# Side-chain replacements in a minibinder against glycine cleavage system H protein

Target, glycine cleavage system H protein from Metamycoplasmataceae: MKKFANYLIVEKENNDYIVSMSPELQDDIGSVWYLKLHEEKSDVSAGEVIIDLEASKTIASIKVPLSGKIIEWNKEAVETPKDLSSASRDKNWLVKMTNVDPKEFENLEDY

Starting minibinder, 76 residues: QYFDFEKAMEYYKTVEEQKAFLERRAKLLIEDASLEEVKEEIKQWEEYAEKTKDKEIADKTREQIAILKKYVEENQ

Predicted starting complex, target first:
């Protein structure tokens, strides 16, 4: 089950939630060539900026789509920003979250 | 179709961030952009350097413009 919010895809994995780039976002901004992770953030509220992206068409902010706790960041993308322009979820994921209210996830738009 | 340079510069809030962006963008243009795209972006950078009130940013932008112009000259 895939959900869509803030131009991002959200998928439940066991008790955690994976937030990834969407094709829509990738098309809007172009190829990603630089990103900055706001790694000091852990407990976040929906709408907080967690990543800055520089891409071929523009600069974009990634706003977290759900409140909760960030427990993993795609740090490999910092070394290889073009991973975020890939169609592969193994490359274009952004963060893994826990402590998410399941009702907030279920209320997101279906993708 | 062309990158909105002014919007990108205004995204960053400090001189240090803006200068770092200028260097990253210039490298990207040389590595990945067509000569036509580089020439078009030079025009935007020149306009920005003339209108900005921050001398440090104007100087850095002109420094990077010179690098881009040399690249264009060597590759056309």
């Amino acid at each position: 089950m895939k959900k869509f919010a803030n131009y991002l895809i959200v998928e439940k994995e066991n008790n955690d939630y994976i937030v990834s780039m969407s094709p829509e976002l990738q098309d809007d901004i172009g190829s990603v060539w630089y990103l900055k992770l706001h790694e000091e953030k852990s407990d976040v509220s929906a709408g907080e900026v967690i990543i800055d992206l520089e891409a071929s068409k523009t600069i974009a902010s990634i706003k977290v789509p759900l409140s909760g706790k960030i427990i993993e960041w795609n740090k490999e993308a910092v070394e290889t920003p073009k991973d975020l322009s890939s169609a592969s979820r193994d490359k274009n994921w952004l963060v893994k979250m826990t402590n998410v209210d399941p009702k907030e996830f279920e209320n997101l738009e279906d993708y | 179709q062309y990158f909105d340079f002014e919007k990108a510069m205004e995204y960053y809030k400090t001189v240090e961030e803006q200068k770092a962006f200028l260097e990253r963008r210039a490298k990207l243009l040389i590595e990945d952009a067509s000569l036509e795209e580089v020439k078009e972006e030079i025009k935007q950078w020149e306009e920005y350097a003339e209108k900005t009130k921050d001398k440090e940013i104007a100087d850095k932008t002109r420094e990077q413009i010179a690098i881009l112009k040399k690249y264009v000259e060597e590759n056309q």

The site centres on target strands carrying Trp33, Tyr34, Glu54 and Ile59, with a loop at Ser56 and Lys57. Initially, binder Ala8, Tyr11, Tyr12 and Phe21 surround target Ile59, while the binder's second helix covers Trp33 and pairs its Arg24 with target Glu54.

Every structure and effect reported here is computed rather than measured. Each variant is built on, and compared with, the best design so far, termed the reference. Replacements always refer to binder residues.

## 1. Tyr12 to Lys

Taken alone, the Tyr12 to Lys variant is predicted to bind about as tightly as the reference. This loop tyrosine hydrogen-bonds to target Glu54 and rests against Ile59, whereas lysine makes only a salt bridge to Glu54. The charge pair may offset the lost packing. Tyr12 stays.

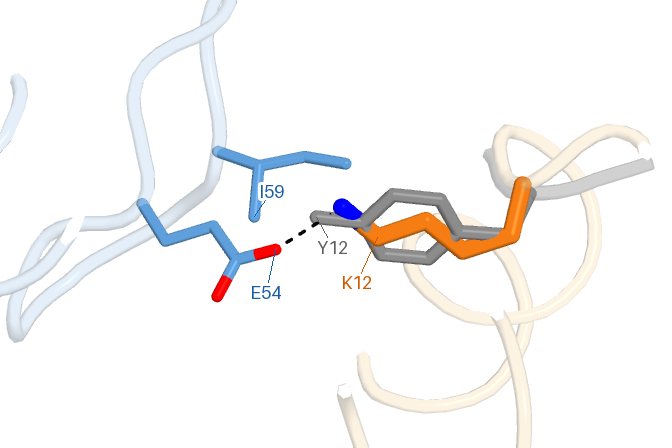
Tyr12 to Lys, with the old side chain in gray, the new one in orange and target Glu54 and Ile59 in blue. Dashes in these pictures mark polar contacts in a single prediction; only those that persist from model to model count as bonds in the text.

## 2. Arg62 to Tyr

The binder bearing Arg62 to Tyr is expected to engage the target about as tightly as the reference does. Neither side chain makes a lasting target contact from this fourth-helix position, and Arg62 is retained.

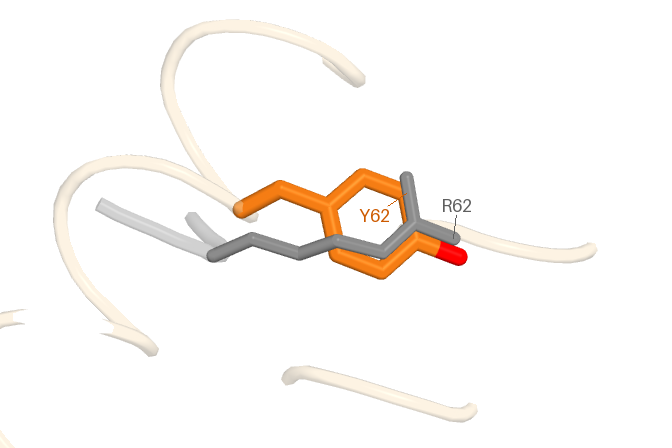
Arg62 to Tyr, with no target residue near enough to draw.

## 3. Tyr11 to Val

Applied to this binder, Tyr11 to Val is predicted to be roughly neutral. Valine preserves this first-helix position's packing against target Asp52 and Ile59 but loses the hydrogen bonds to Asp52 and Ser61. Binder Arg25 gains hydrogen bonds to the backbone of target Ala55 and Ser56, possibly compensating. The reference is unchanged.

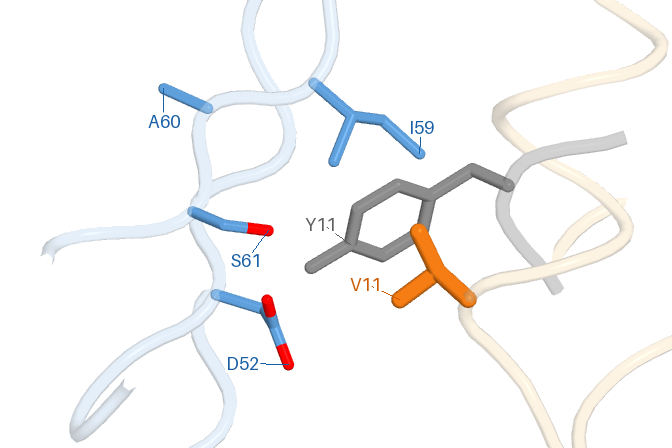
Tyr11 to Val beside target Asp52, Ile59 and Ser61.

## 4. Leu28 to Arg, Ala33 to Ser and Lys60 to Met

With Leu28 to Arg, Ala33 to Ser and Lys60 to Met, predicted binding improves on the reference. Arg28 lies against target Trp33, as leucine did, and adds a hydrogen bond to its backbone. Binder Ser33 newly grazes that tryptophan, while position 60 remains without stable contact.

Binder Leu29 also meets target Trp33, and binder Arg25 bonds to the backbone of target Ala55 and Ser56. Arg28 is a plausible contributor, but its effect is not isolated. All three replacements are carried forward.

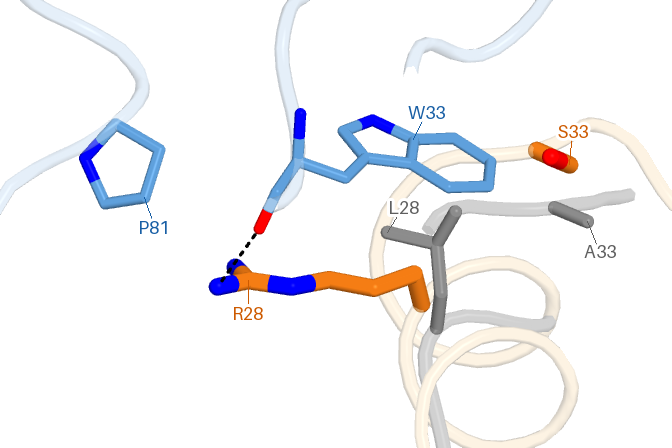
Leu28 to Arg and Ala33 to Ser beside target Trp33 and Pro81.

## 5. Tyr11 to Gln, Arg24 to Ile and Arg25 to Met

Together, Tyr11 to Gln, Arg24 to Ile and Arg25 to Met amount to a large downgrade in predicted binding. The variant cannot be placed reliably on the target and is discarded. Isoleucine cannot reproduce Arg24's salt bridge to target Glu54, methionine lacks Arg25's hydrogen-bond donors, and glutamine removes a ring from beside target Ile59. Any of these could contribute.

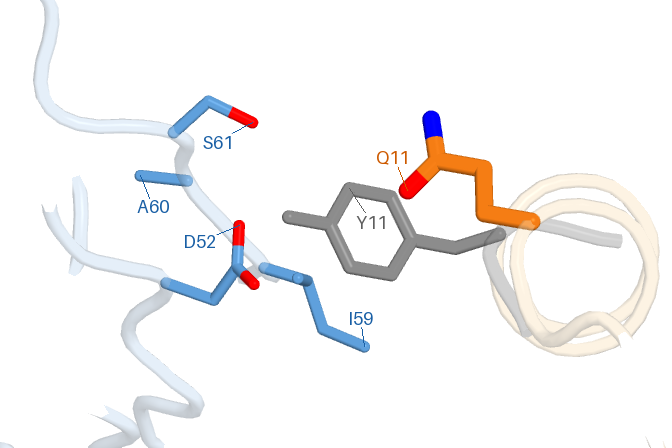
Tyr11 to Gln, superposed on the earlier pose, with target Asp52, Ile59 and Ser61.

## 6. Phe3 to Tyr, Tyr11 to Phe and Arg24 to Glu

The variant combining Phe3 to Tyr, Tyr11 to Phe and Arg24 to Glu is predicted to bind far less tightly than the reference. No dependable binding geometry emerges, and it is dropped. Charge reversal opposite target Glu54 is a likely cause. However, position 3 also gains a hydroxyl near target Lys57 and Thr58, and position 11 loses one near Asp52 and Ser61.

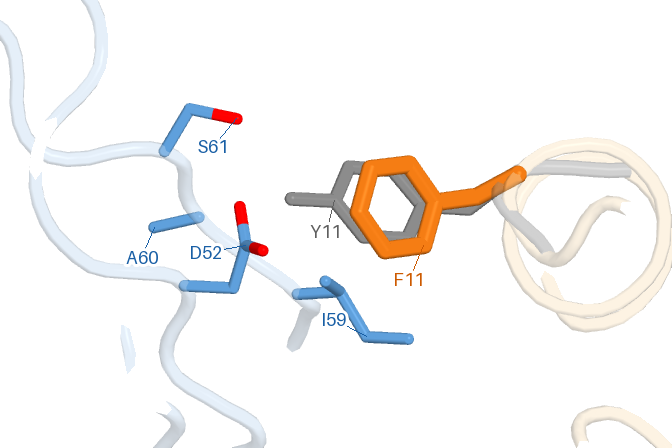
Tyr11 to Phe, superposed on the earlier pose, with target Asp52, Ile59 and Ser61.

## 7. Asp54 to Ser

The binder bearing Asp54 to Ser is expected to engage the target more tightly than the reference does. Neither residue at this loop position touches the target consistently, so contacts do not explain the gain. Ser54 joins the reference.

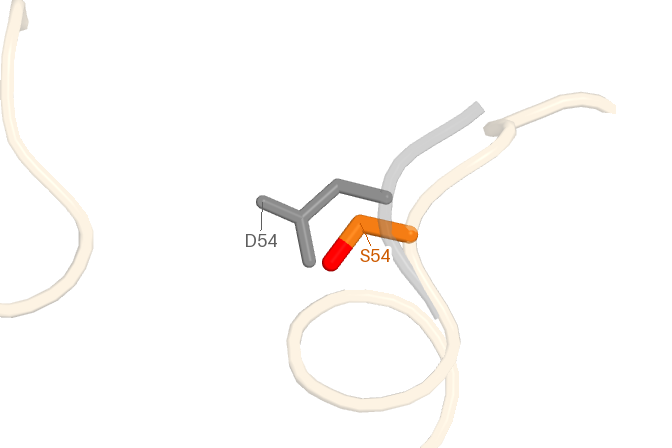
Asp54 to Ser, with no target residue in drawing range.

## 8. Thr61 to Val

Thr61 to Val is predicted to be strongly detrimental to binding. Neither residue makes a stable target contact. Elsewhere, binder Tyr11 loses its hydrogen bond to target Ser61, and binder Lys7 gains one to the backbone of target Ile59. Removing a hydroxyl from the fourth helix may act indirectly, but these changes do not clearly explain so large a loss. Thr61 stays.

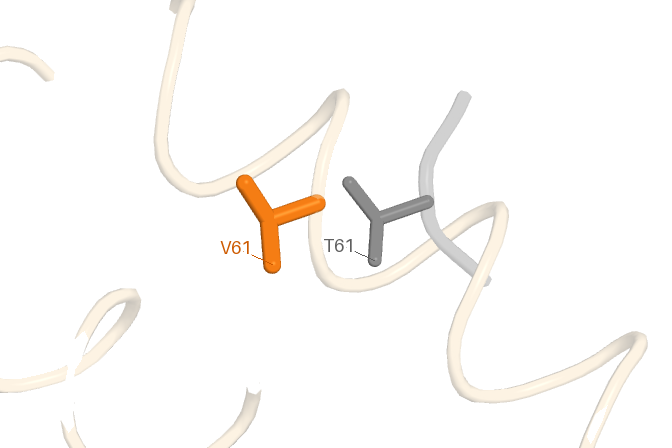
Thr61 to Val, with no target residue close enough to show.

## 9. Tyr12 to Gln, Arg25 to Lys and Arg28 to Glu

With Tyr12 to Gln, Arg25 to Lys and Arg28 to Glu, computed binding deteriorates sharply. The variant's placement is uncertain, and it is set aside. It lacks both arginines that cover target Trp33 and bond to the target backbone, as well as a ring against Ile59. These losses may compound one another.

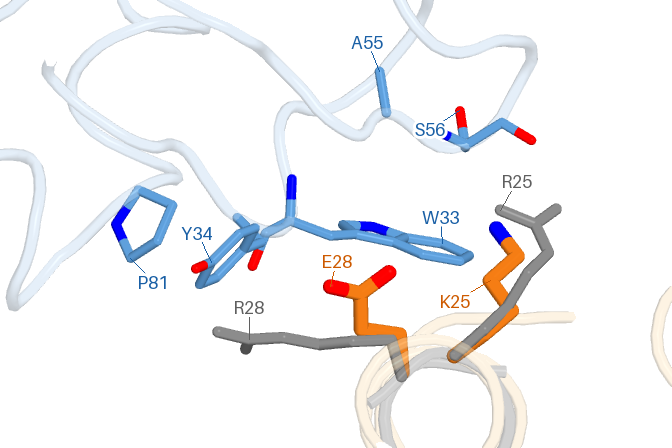
Arg25 to Lys and Arg28 to Glu, overlaid on the earlier pose, with target Trp33, Ala55 and Ser56.

## 10. Phe21 to Asp

Phe21 to Asp represents a large downgrade in predicted binding. Phenylalanine lies against target Glu54 in the reference, whereas the variant has no reliable bound arrangement. Exchanging a broad nonpolar ring for a short acid probably both removes packing and repels the glutamate. Phe21 is kept.

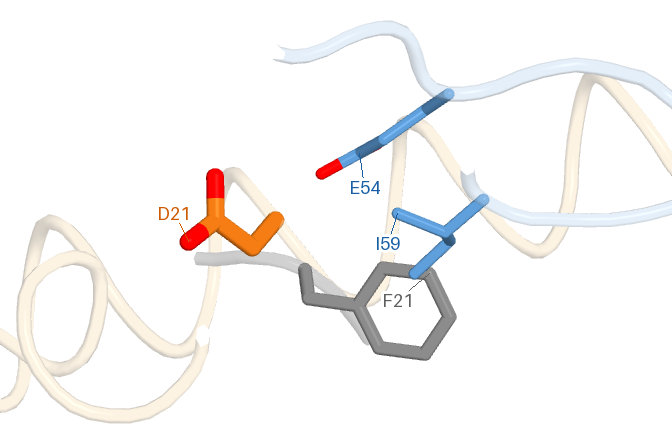
Phe21 to Asp, overlaid on the earlier pose, with target Glu54 and Ile59.

## 11. Phe5 to Leu

Taken alone, the Phe5 to Leu variant is predicted to bind more tightly than the reference. This first-helix position has no persistent target contact before or after. Altered packing within the binder is conceivable, but the interface offers no explanation. Leu5 is carried forward.

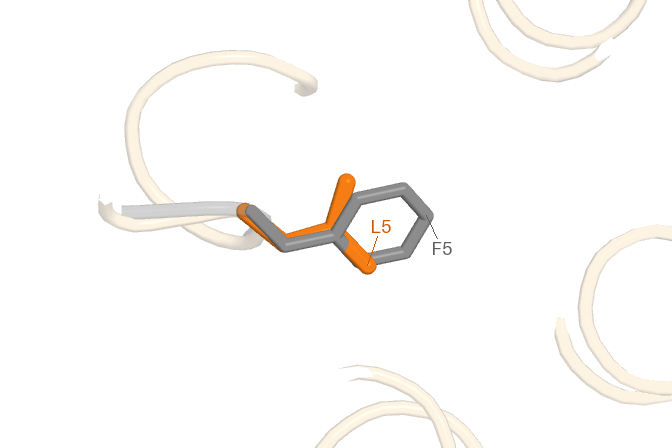
Phe5 to Leu, with no target residue near enough to draw.

## 12. Ala66 to Glu

The binder bearing Ala66 to Glu is expected to hold the target about as tightly as the reference does. Neither residue engages the target steadily from the fourth helix, which may be why the added charge is tolerated. Ala66 remains.

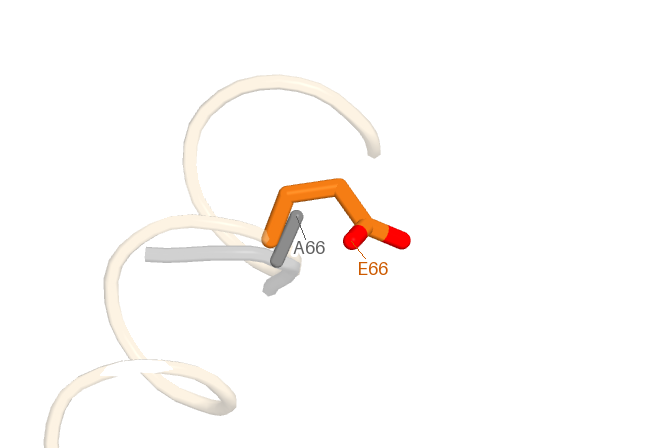
Ala66 to Glu, with no target residue in drawing range.

## 13. Arg24 to Asp

Applied to this binder, Arg24 to Asp is predicted to be highly detrimental. Arginine leans on target Tyr34 and forms a salt bridge with Glu54, while the variant cannot be positioned with confidence. A short acid probably forfeits both interactions and adds repulsion, consistent with variants 5 and 6, which also remove this arginine. Arg24 is retained.

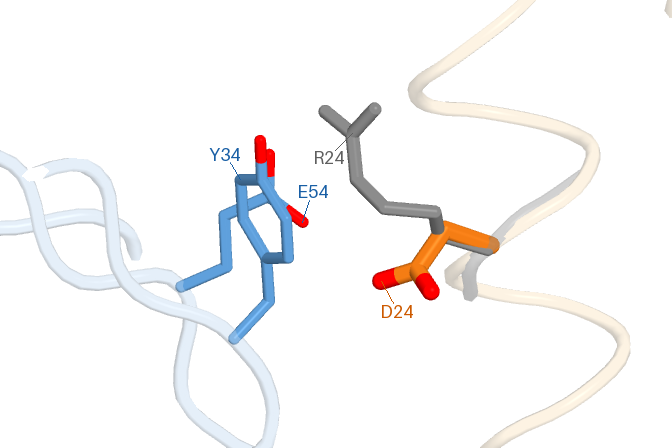
Arg24 to Asp, superposed on the earlier pose, with target Tyr34 and Glu54.

## 14. Arg28 to Pro

For Arg28 to Pro, modelled binding deteriorates greatly relative to the reference. Proline still touches target Trp33 but cannot donate the hydrogen bond to its backbone. Binder Arg25 also loses its backbone bonds, and binder Ala8 leaves target Ile59, although binder Lys7 and Tyr12 gain packing against Ile59 and Glu54, respectively. Such widespread changes suggest that proline distorts the second helix. Arg28 stays.

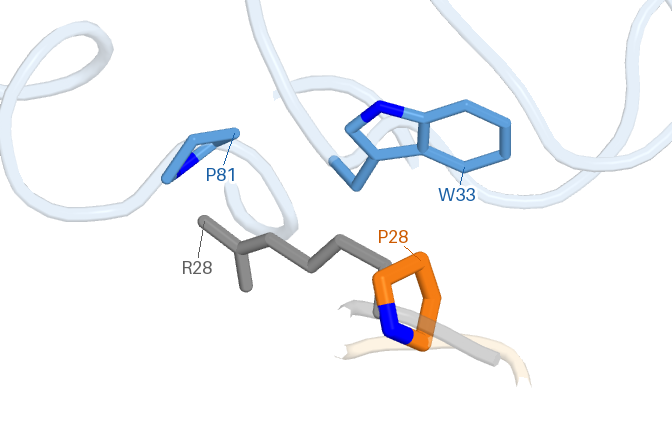
Arg28 to Pro beside target Trp33 and Pro81.

## 15. Phe3 to Asp, Arg25 to Thr and Arg28 to Lys

Phe3 to Asp, Arg25 to Thr and Arg28 to Lys together constitute a major downgrade in predicted binding. Asp3 gives up the packing against target Lys57 and Thr58. Thr25 only brushes target Trp33 and Lys28 still lies against it, but neither keeps arginine's hydrogen bonds to the target backbone.

The binder shifts, bringing its Tyr2 onto target Thr58 and Ile59, while its Ala8 and Tyr12 leave Ile59. The loss cannot be assigned to one replacement, and none is adopted.

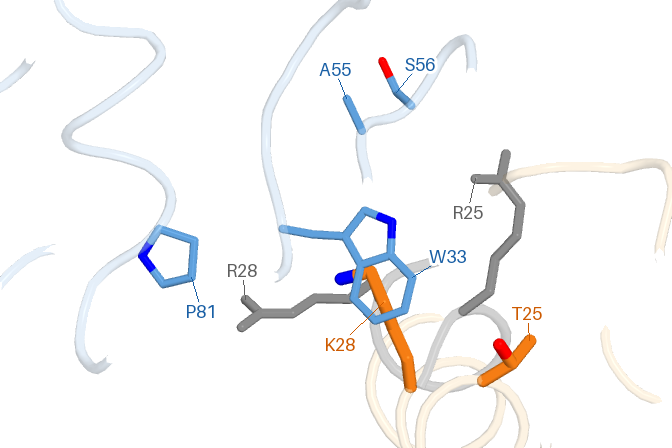
Arg25 to Thr and Arg28 to Lys beside target Trp33, Ala55 and Ser56.

## 16. Arg25 to Phe

On its own, Arg25 to Phe is predicted to bind the binder far less tightly to the target. The ring maintains contact with target Trp33 but cannot hydrogen-bond to the Ala55 and Ser56 backbone. Binder Arg28 also loses its backbone bond, and binder Leu29 and Asp32 lose their packing against the tryptophan. Arginine's polar tip may therefore help seat this stretch of helix. Arg25 is kept.

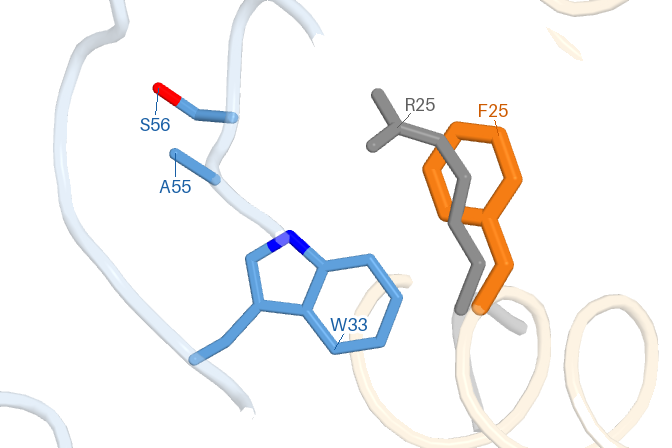
Arg25 to Phe beside target Trp33, Ala55 and Ser56.

## 17. Phe3 to Ile, Tyr11 to Phe and Ser33 to Ala

The binder bearing Phe3 to Ile, Tyr11 to Phe and Ser33 to Ala is expected to engage the target much less tightly than the reference does. Ile3 preserves contact with target Lys57 and Thr58. Tyr11 now only packs against target Ile59, and Phe11 meets both Ile59 and Asp52. Binder Ala33 loses serine's glancing contact with target Trp33. These modest differences leave the large decline unexplained, and the reference stands.

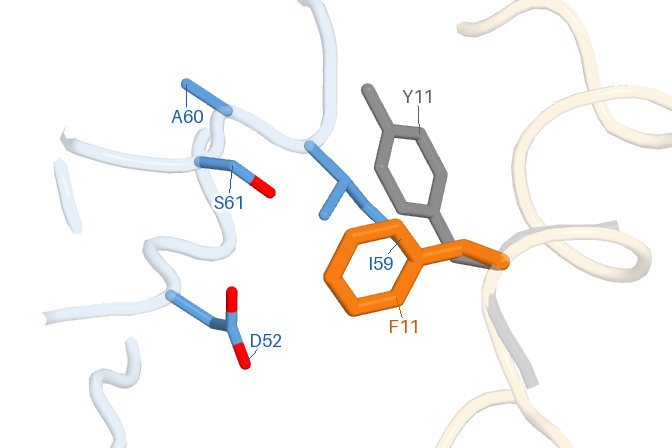
Tyr11 to Phe beside target Asp52, Ile59 and Ser61.

## 18. Asp32 to Ser

Asp32 to Ser is predicted to be approximately neutral for binding. Serine keeps this second-helix position against target Trp33 but loses the salt bridge to Lys82, suggesting that this charge pair contributes little. Asp32 remains.

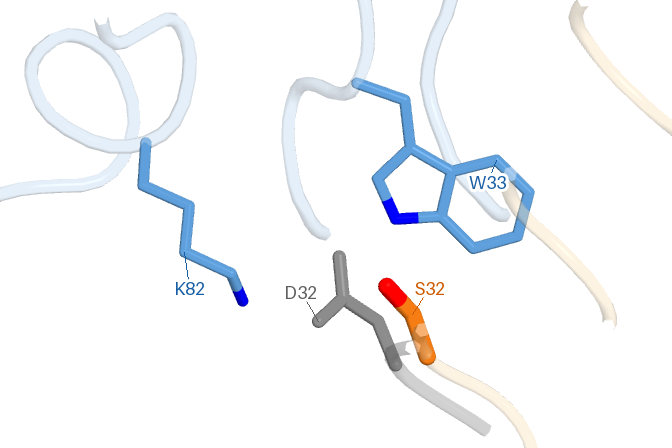
Asp32 to Ser beside target Trp33 and Lys82.

## The resulting design and the target's preferences

The best design is variant 11, which carries Phe5 to Leu, Leu28 to Arg, Ala33 to Ser, Asp54 to Ser and Lys60 to Met. Its interface is modelled with confidence, and its predicted binding is far better than that of the starting design.

Final sequence: QYFDLEKAMEYYKTVEEQKAFLERRAKRLIEDSSLEEVKEEIKQWEEYAEKTKSKEIADMTREQIAILKKYVEENQ

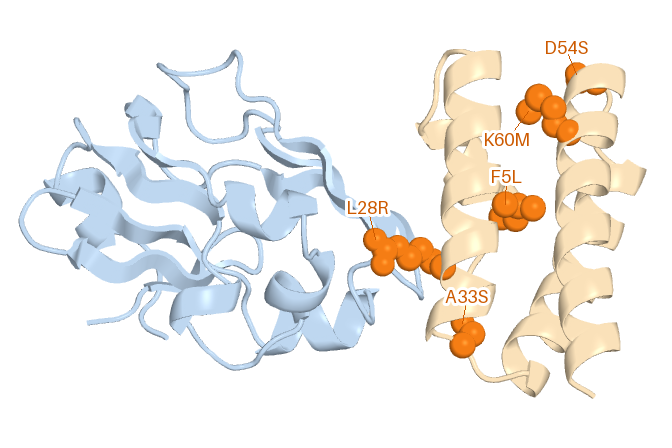
The final complex, with the target in pale blue, the binder in pale orange and side chains that differ from the start as orange spheres.

The predictions favor a second helix whose arginines combine packing with polar bonds. Binder Arg24 rests on target Tyr34 and pairs with Glu54. Binder Arg25 and Arg28 cover target Trp33, the former bonding to the backbone of Ala55 and Ser56 and the latter to that of Trp33 itself.

Nonpolar surface completes the favored interface: binder Phe21, Ala8, Tyr11 and Tyr12 around target Ile59, binder Leu29 against Trp33, and binder Phe3 against Lys57 and Thr58. There is some latitude, since valine at 11, lysine at 12 and serine at 32 are each tolerated where tested. Away from the interface, the predictions prefer binder Leu5, Ser54 and Thr61, for reasons the contacts do not reveal. They argue against acids at positions 21 and 24 facing target Glu54, proline at 28, and a purely hydrophobic side chain at 25.